# Shaping a minibinder for L-2-amino-thiazoline-4-carboxylic acid hydrolase

Our target is L-2-amino-thiazoline-4-carboxylic acid hydrolase from Eubacteriales, possibly just one domain of it. The site we are looking at is built mostly from helices, with contributions from strands and a loop, and it mixes hydrophobic, polar and charged side chains.

Target sequence: MAIKNNENPVMETVAVNRSQIEHRATWMGLIYDEMKKEGLDAEGIIRRAIKRTGCIHGEGFRKQCADPADGSQFCQVFLGTEDNVGPQTFGMDHICSDRDNVSVEFHYCALVSAWKKLGFDDETCALLCDIAMDGDRGIAEAMGMTLDLTDTIAKGCETCKLHFYK

Starting minibinder, 68 residues: GAELVARMRAVLQAQFGIFPNSKPADAYIRAFQEYAAKKREREGEELSDDELIDLFIPFMQRLLDHFF

Predicted complex (target, then binder):
Amino acid sequence: MAIKNNENPVMETVAVNRSQIEHRATWMGLIYDEMKKEGLDAEGIIRRAIKRTGCIHGEGFRKQCADPADGSQFCQVFLGTEDNVGPQTFGMDHICSDRDNVSVEFHYCALVSAWKKLGFDDETCALLCDIAMDGDRGIAEAMGMTLDLTDTIAKGCETCKLHFYK
Amino acid sequence: GAELVARMRAVLQAQFGIFPNSKPADAYIRAFQEYAAKKREREGEELSDDELIDLFIPFMQRLLDHFF
Repeated sequence: MAIKNNENPVMETVAVNRSQIEHRATWMGLIYDEMKKEGLDAEGIIRRAIKRTGCIHGEGFRKQCADPADGSQFCQVFLGTEDNVGPQTFGMDHICSDRDNVSVEFHYCALVSAWKKLGFDDETCALLCDIAMDGDRGIAEAMGMTLDLTDTIAKGCETCKLHFYK
Repeated sequence: GAELVARMRAVLQAQFGIFPNSKPADAYIRAFQEYAAKKREREGEELSDDELIDLFIPFMQRLLDHFF
């Protein structure tokens, strides 16, 4: 399954933010690969660490919401809808929210960009993406929500389709 | 001013691991200054340096503390 990622030019600040995200993705991918070479449960270990980190970061996002039970406030905070960097970093569109739902499509994934540069095959990119999403699942838990991820660029889909709900 | 920018560079280094005198640090500071200017224009409120730092930290968290 061929991975297709939207590489359209972006403003300097967006490119910088993408490079910072690529940096952490590079660490994650190489740590995964080295653990796998050692015969360790790389997937299990990394999922637990990322989920734990996501719960910590989710508390940070929760504190930014005046009413953390309001999915529309979470949407504004988490997706950075009031600034011009976050949404552009991922090529976001179809941003919809209400009290119980947040949905969005991403046209660009900086994580996949980093892993392809490292030479990982499409199957490994799909797995690493799903592992990374355990962090966002932890963020969802801190908000009292569940993350449903129907499509990802890492699986060869045109976009990532994320839905946080309760 | 110059004192505010120095404080923002310190935040980037201490909390986000970004070298304070680097191209990424400059880019994030510019992005925040634009964000803060738009917020000031929309709300009509001048913010102290302490208030601006209190906005800068969550601004950076929103950009980097996700996992996608």

The binder meets the target through its second and third helices and its C-terminal tail. In each round, a script makes one edit to the best design so far, which we call the baseline. All the structures and binding effects we discuss come from computation, not laboratory measurement.

## Round 1: D65Y

We begin in the binder's tail with D65Y, which is predicted to boost binding. Asp65 lies against the target's His57 and Phe61, with a backbone hydrogen bond to His57. Tyrosine loses that bond but keeps both neighbours. An aromatic ring may suit them better than a carboxylate, though nearby contacts also rearrange, so the cause is uncertain. Tyr65 joins the baseline.

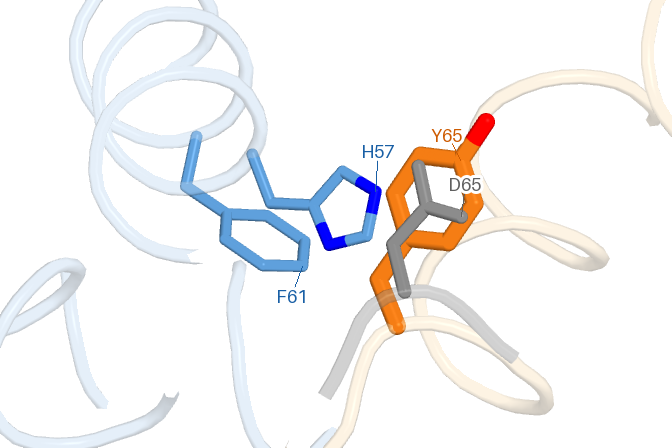
D65Y beside target His57 and Phe61, with the old side chain in gray, the new one in orange and target residues in blue. Only one of the repeated predictions is pictured each time, with dashes for its possible hydrogen bonds; some don't hold up in repeat predictions, and the text doesn't count them.

## Round 2: Y28M

With Y28M, in the second helix, predicted affinity falls sharply. Tyr28 rests on the target's Val16, Asn17 and Gln20 and hydrogen-bonds to Asn17. With methionine, the binder cannot be placed reliably, so we have no new contacts to read. A flexible chain presumably makes a poor substitute for a broad, rigid ring. We keep tyrosine.

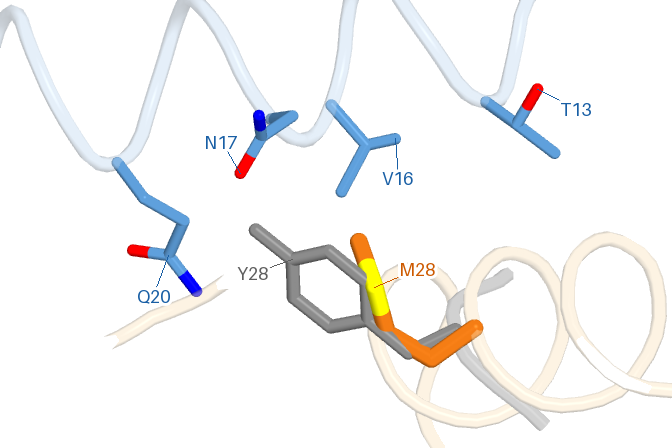
Y28M with target Thr13, Val16, Asn17 and Gln20.

## Round 3: Y28Q

At the same position, Y28Q has a strongly negative predicted effect. Glutamine could in principle hydrogen-bond to the target's Asn17, yet again no trustworthy binding arrangement emerges. Polarity alone, it seems, cannot replace tyrosine, and the baseline stands.

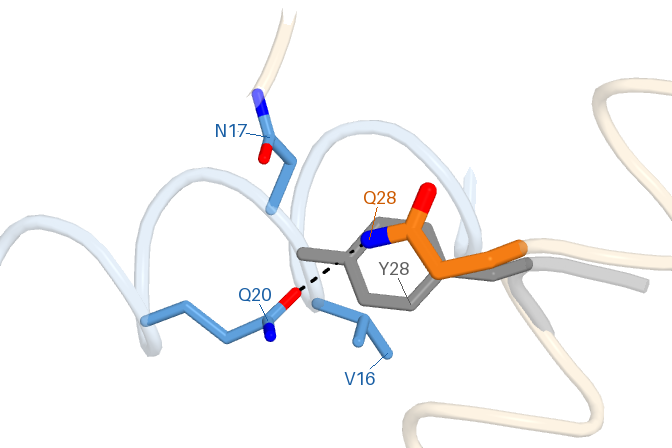
Y28Q with target Val16, Asn17 and Gln20.

## Round 4: F67H

Back in the tail, F67H leaves predicted affinity essentially unchanged. In this baseline, Phe67 touches the target's Phe90, Leu111, Ala132, Met133 and Asp136, with a backbone hydrogen bond to Asp136. Histidine retains the packing against Leu111 and Met133 and hydrogen-bonds to Asp136. That polar contact may offset the reduced packing. Phenylalanine stays.

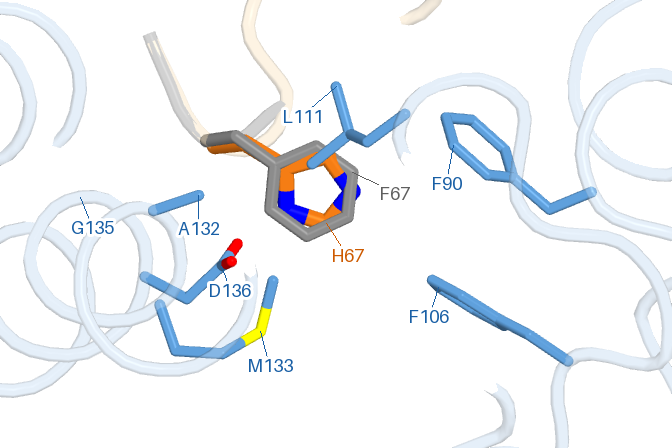
F67H among target Phe90, Phe106, Leu111, Ala132, Met133, Gly135 and Asp136.

## Round 5: K23Y

Next comes K23Y, in the second helix, and predicted affinity rises. Lys23 has no lasting contact with the target. Tyrosine lies against the target's Glu12 and Val16 and hydrogen-bonds to Glu12. Notice how ring and hydroxyl together suit a patch that is partly greasy and partly acidic, which probably explains the gain. The tail shifts too, with binder His66 gaining contacts to target Ile21 and Arg24. We carry Tyr23 forward.

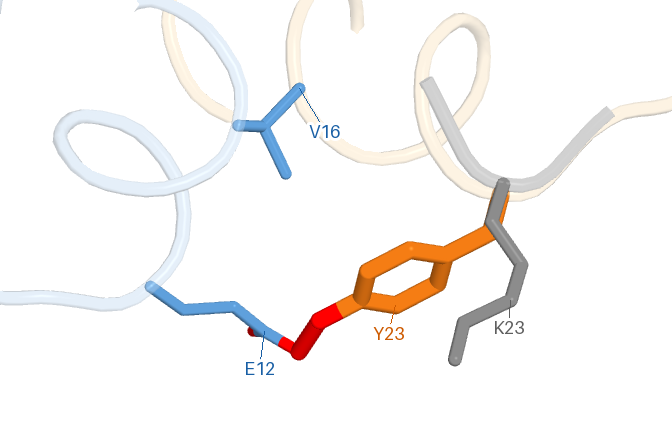
K23Y next to target Glu12 and Val16.

## Round 6: H66W

The tail edit H66W is predicted to diminish binding severely. His66 sits against the target's Ile21, Phe78 and Phe90, and bonds to Arg24 through both backbone and side chain. Tryptophan reaches a wider hydrophobic surface, adding Leu79, Met92 and Phe106, but abandons Ile21 and Arg24. Binder Phe67 also leaves target Ile50 and Thr53. The likely lesson is that extra bulk cannot repay lost hydrogen bonds and a displaced tail. We retain histidine.

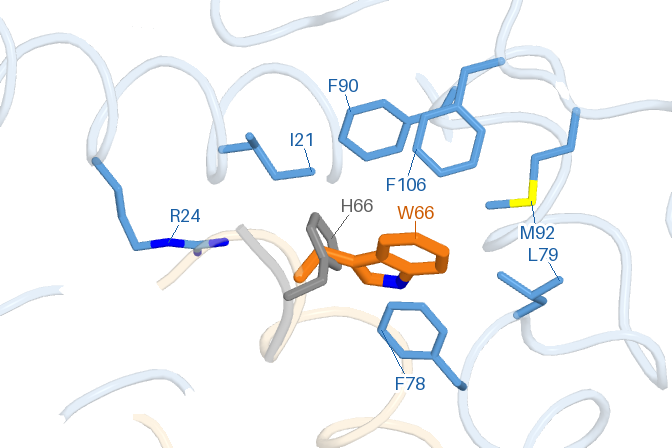
H66W among target Ile21, Arg24, Phe78, Leu79, Phe90, Met92 and Phe106.

## Round 7: F67Y

For F67Y, the predicted effect is neutral. Binder Phe67 now lies among the target's Ile50, Thr53, Gly54, Gly135, Asp136 and Ile139. Tyrosine preserves all of this, including the backbone bond to Asp136, and adds hydrogen bonds to Thr53 and His57. Why no gain? Perhaps those bonds only repay the cost of taking the hydroxyl out of water. The baseline keeps Phe67.

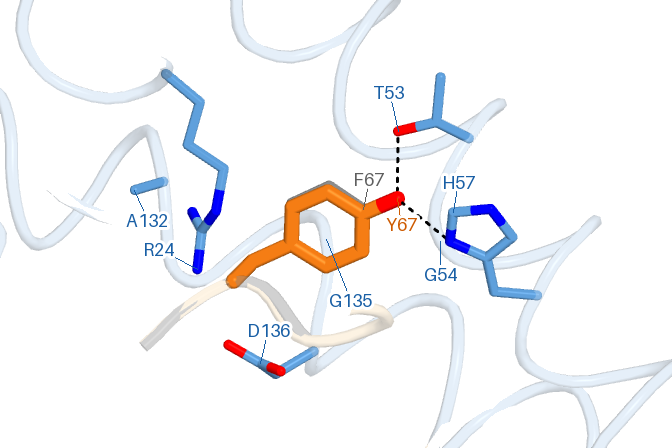
F67Y with target Arg24, Thr53, Gly54, His57, Ala132, Gly135 and Asp136.

## Round 8: E34R

E34R reverses a charge on the second helix, and predicted affinity falls. Glu34 only grazes the target's Asn84, while arginine brushes Thr13 and Asn84. Such faint contacts do not explain the loss. Glutamate stays.

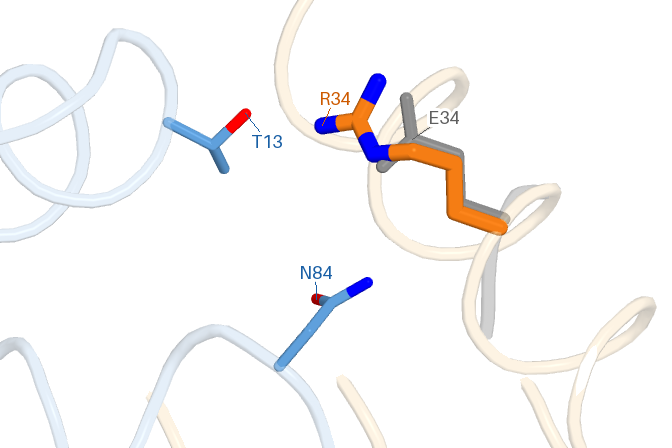
E34R near target Thr13 and Asn84.

## Round 9: F59W

In the third helix, F59W has a positive predicted effect. Phe59 leans on Asp83 in the target's loop. Tryptophan instead packs against Val85 and hydrogen-bonds to Asn84, while binder Tyr35 also gains contact with Asn84. The indole offers a hydrophobic face and an NH donor, plausibly a better match for this mixed loop. Trp59 enters the baseline.

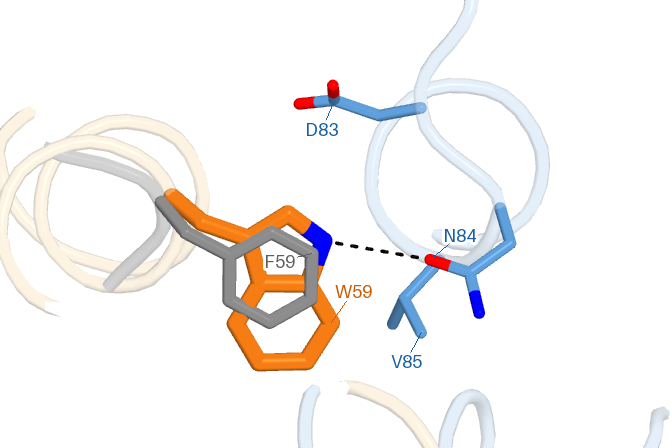
F59W beside target Asp83, Asn84 and Val85.

## Round 10: R62M

Further along that helix, R62M is predicted to diminish binding. Arg62 lies along the target's Val77 and Phe78 and forms a salt bridge with Asp83. Methionine exchanges all this for contact with Leu79, and binder Ala31 and Tyr35 lose their hold on target Asn84. Arginine probably fits because it pairs a greasy stem with a charged tip, so we keep it.

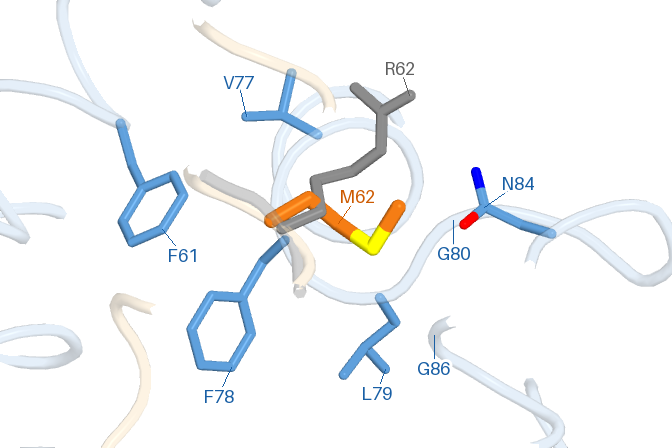
R62M with target Phe61, Val77, Phe78, Leu79, Gly80, Asn84 and Gly86.

## Round 11: W59T

With W59T, predicted affinity falls steeply. Tryptophan's contacts with the target's Asn84 and Val85 vanish, and threonine finds no stable partner, presumably because it is too short. Binder Glu43 also ends up near target Glu82, bringing like charges together. Trp59 remains.

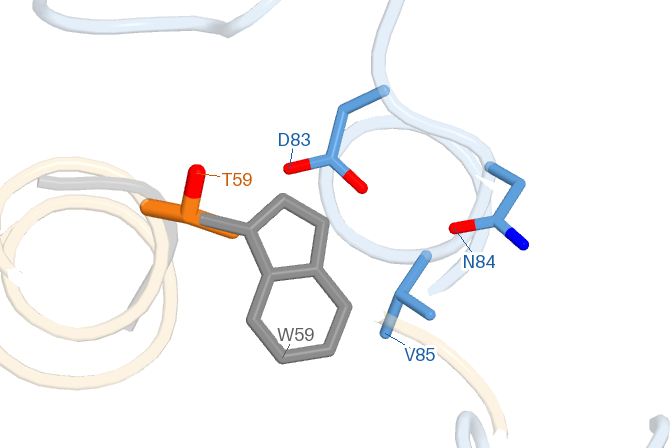
W59T near target Asp83, Asn84 and Val85.

## Round 12: R42L

R42L, in the second helix, makes no appreciable difference to predicted binding. Arg42 forms a salt bridge with the target's Glu82, whereas leucine makes no persistent contact. The bridge apparently contributes little, perhaps because water competes for both charges. The baseline is unchanged.

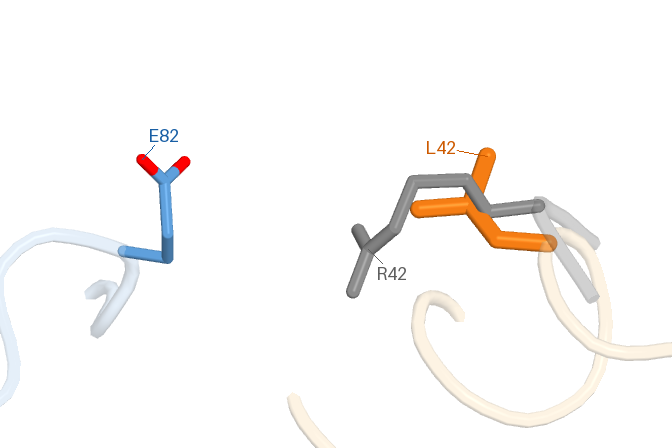
R42L near target Glu82.

## Round 13: L63N

The predicted effect of L63N, in the third helix, is strongly negative. Leu63 packs against the target's Asn17 and Val85, with a backbone hydrogen bond to Asn17. Asparagine keeps that bond and the Val85 contact but stops packing on Asn17, and binder Arg62 slips off target Phe78. These changes look small for such a loss; a polar amide may be costly in a spot that suits a hydrocarbon. We keep leucine.

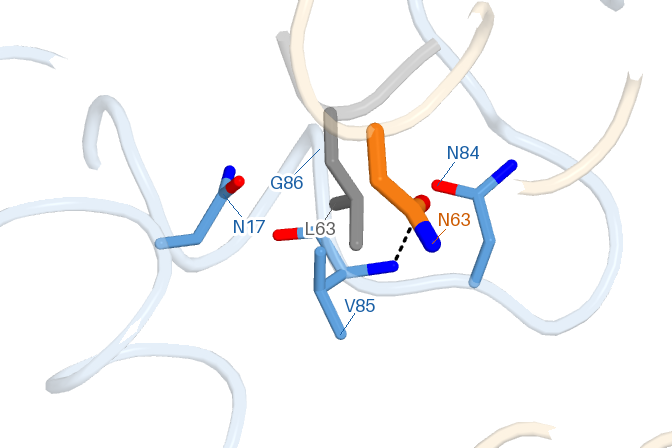
L63N with target Asn17, Asn84, Val85 and Gly86.

## Round 14: R42H

We return to binder position 42 with R42H, and predicted affinity holds level. Like leucine, histidine gives up the salt bridge to the target's Glu82 without replacing it. This supports the idea that the bridge is dispensable. With nothing gained, arginine stays.

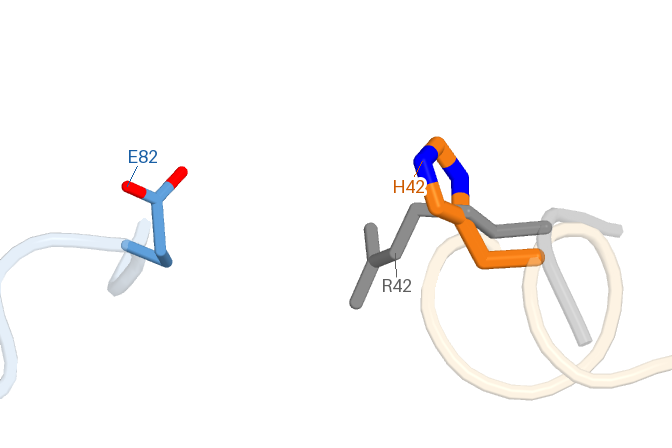
R42H near target Glu82.

## Round 15: Y28F

Y28F removes just a hydroxyl from the second helix, and it is predicted to diminish binding. Phenylalanine covers the same target residues as tyrosine, namely Thr13, Val16, Asn17 and Gln20, but cannot hydrogen-bond to Asn17. The loss is milder than with methionine or glutamine, suggesting that the ring seats the helix and the hydroxyl adds to its grip. We retain Tyr28.

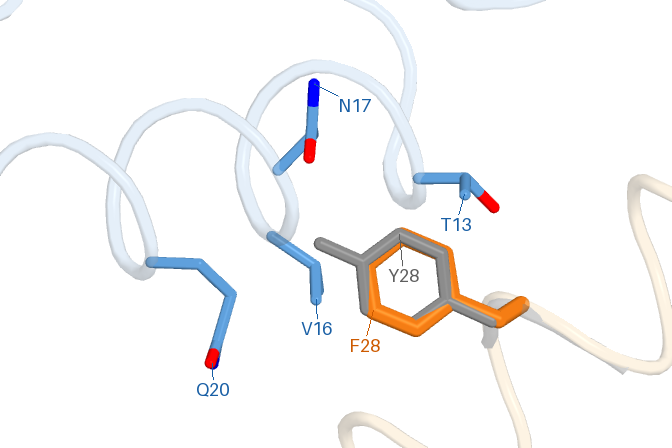
Y28F against target Thr13, Val16, Asn17 and Gln20.

## Round 16: Y65N

In the tail, Y65N has a negligible predicted effect. Asparagine touches the target's His57 and Phe61, just as tyrosine does. This refines our reading of D65Y: since a small neutral residue does about as well as a ring, the benefit may come from removing aspartate's charge. Tyr65 stays in the baseline.

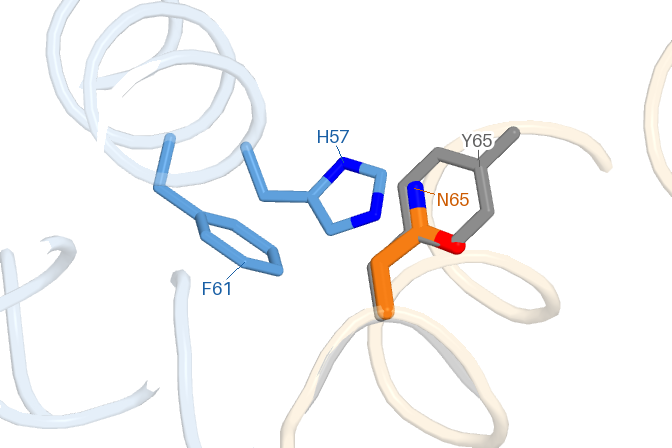
Y65N beside target His57 and Phe61.

## The resulting design: D65Y, K23Y and F59W

The best design combines these three edits. Its predicted affinity is far above that of the start, and its interface is modelled with confidence.

Final sequence: GAELVARMRAVLQAQFGIFPNSYPADAYIRAFQEYAAKKREREGEELSDDELIDLFIPWMQRLLYHFF

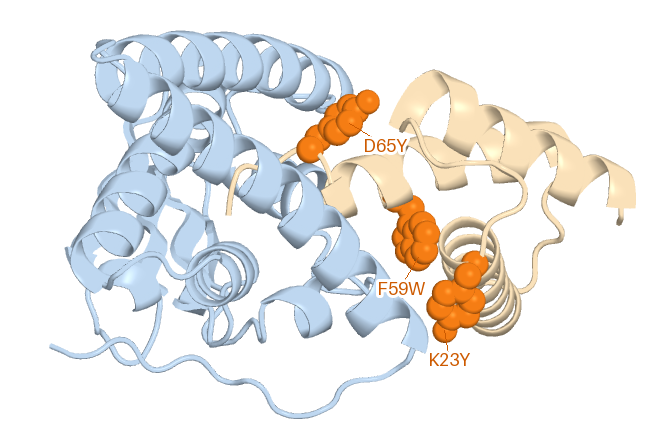
The whole final complex, with the target in pale blue, the binder in pale orange and the side chains that differ from the start as orange spheres.

## What this target wants from a binder

Along the target helix running from Glu12 to Gln20, the predictions favor rings that also hydrogen-bond: binder Tyr23 for Glu12 and Tyr28 for Asn17. At the target's Asp83 to Val85 loop, they favor a large donor-bearing ring in Trp59, a long positive side chain in Arg62 and a hydrophobic one in Leu63.

In the binder's tail, they favor His66, which bonds to target Arg24, and an uncharged residue at 65. Position 67 accepts phenylalanine, tyrosine or histidine, and position 42 is similarly forgiving. Binder Phe68 sits among the target's Phe78, Phe90 and Phe106, but its importance is untested.

The predictions argue most strongly against losing the ring at binder position 28, shrinking 59, making 63 polar or putting tryptophan at 66. They also disfavor methionine at 62 and, for unclear reasons, arginine at 34. Overall, they favor side chains that combine packing with a well-placed polar group, though an added hydrogen bond or a salt bridge does not by itself guarantee a gain.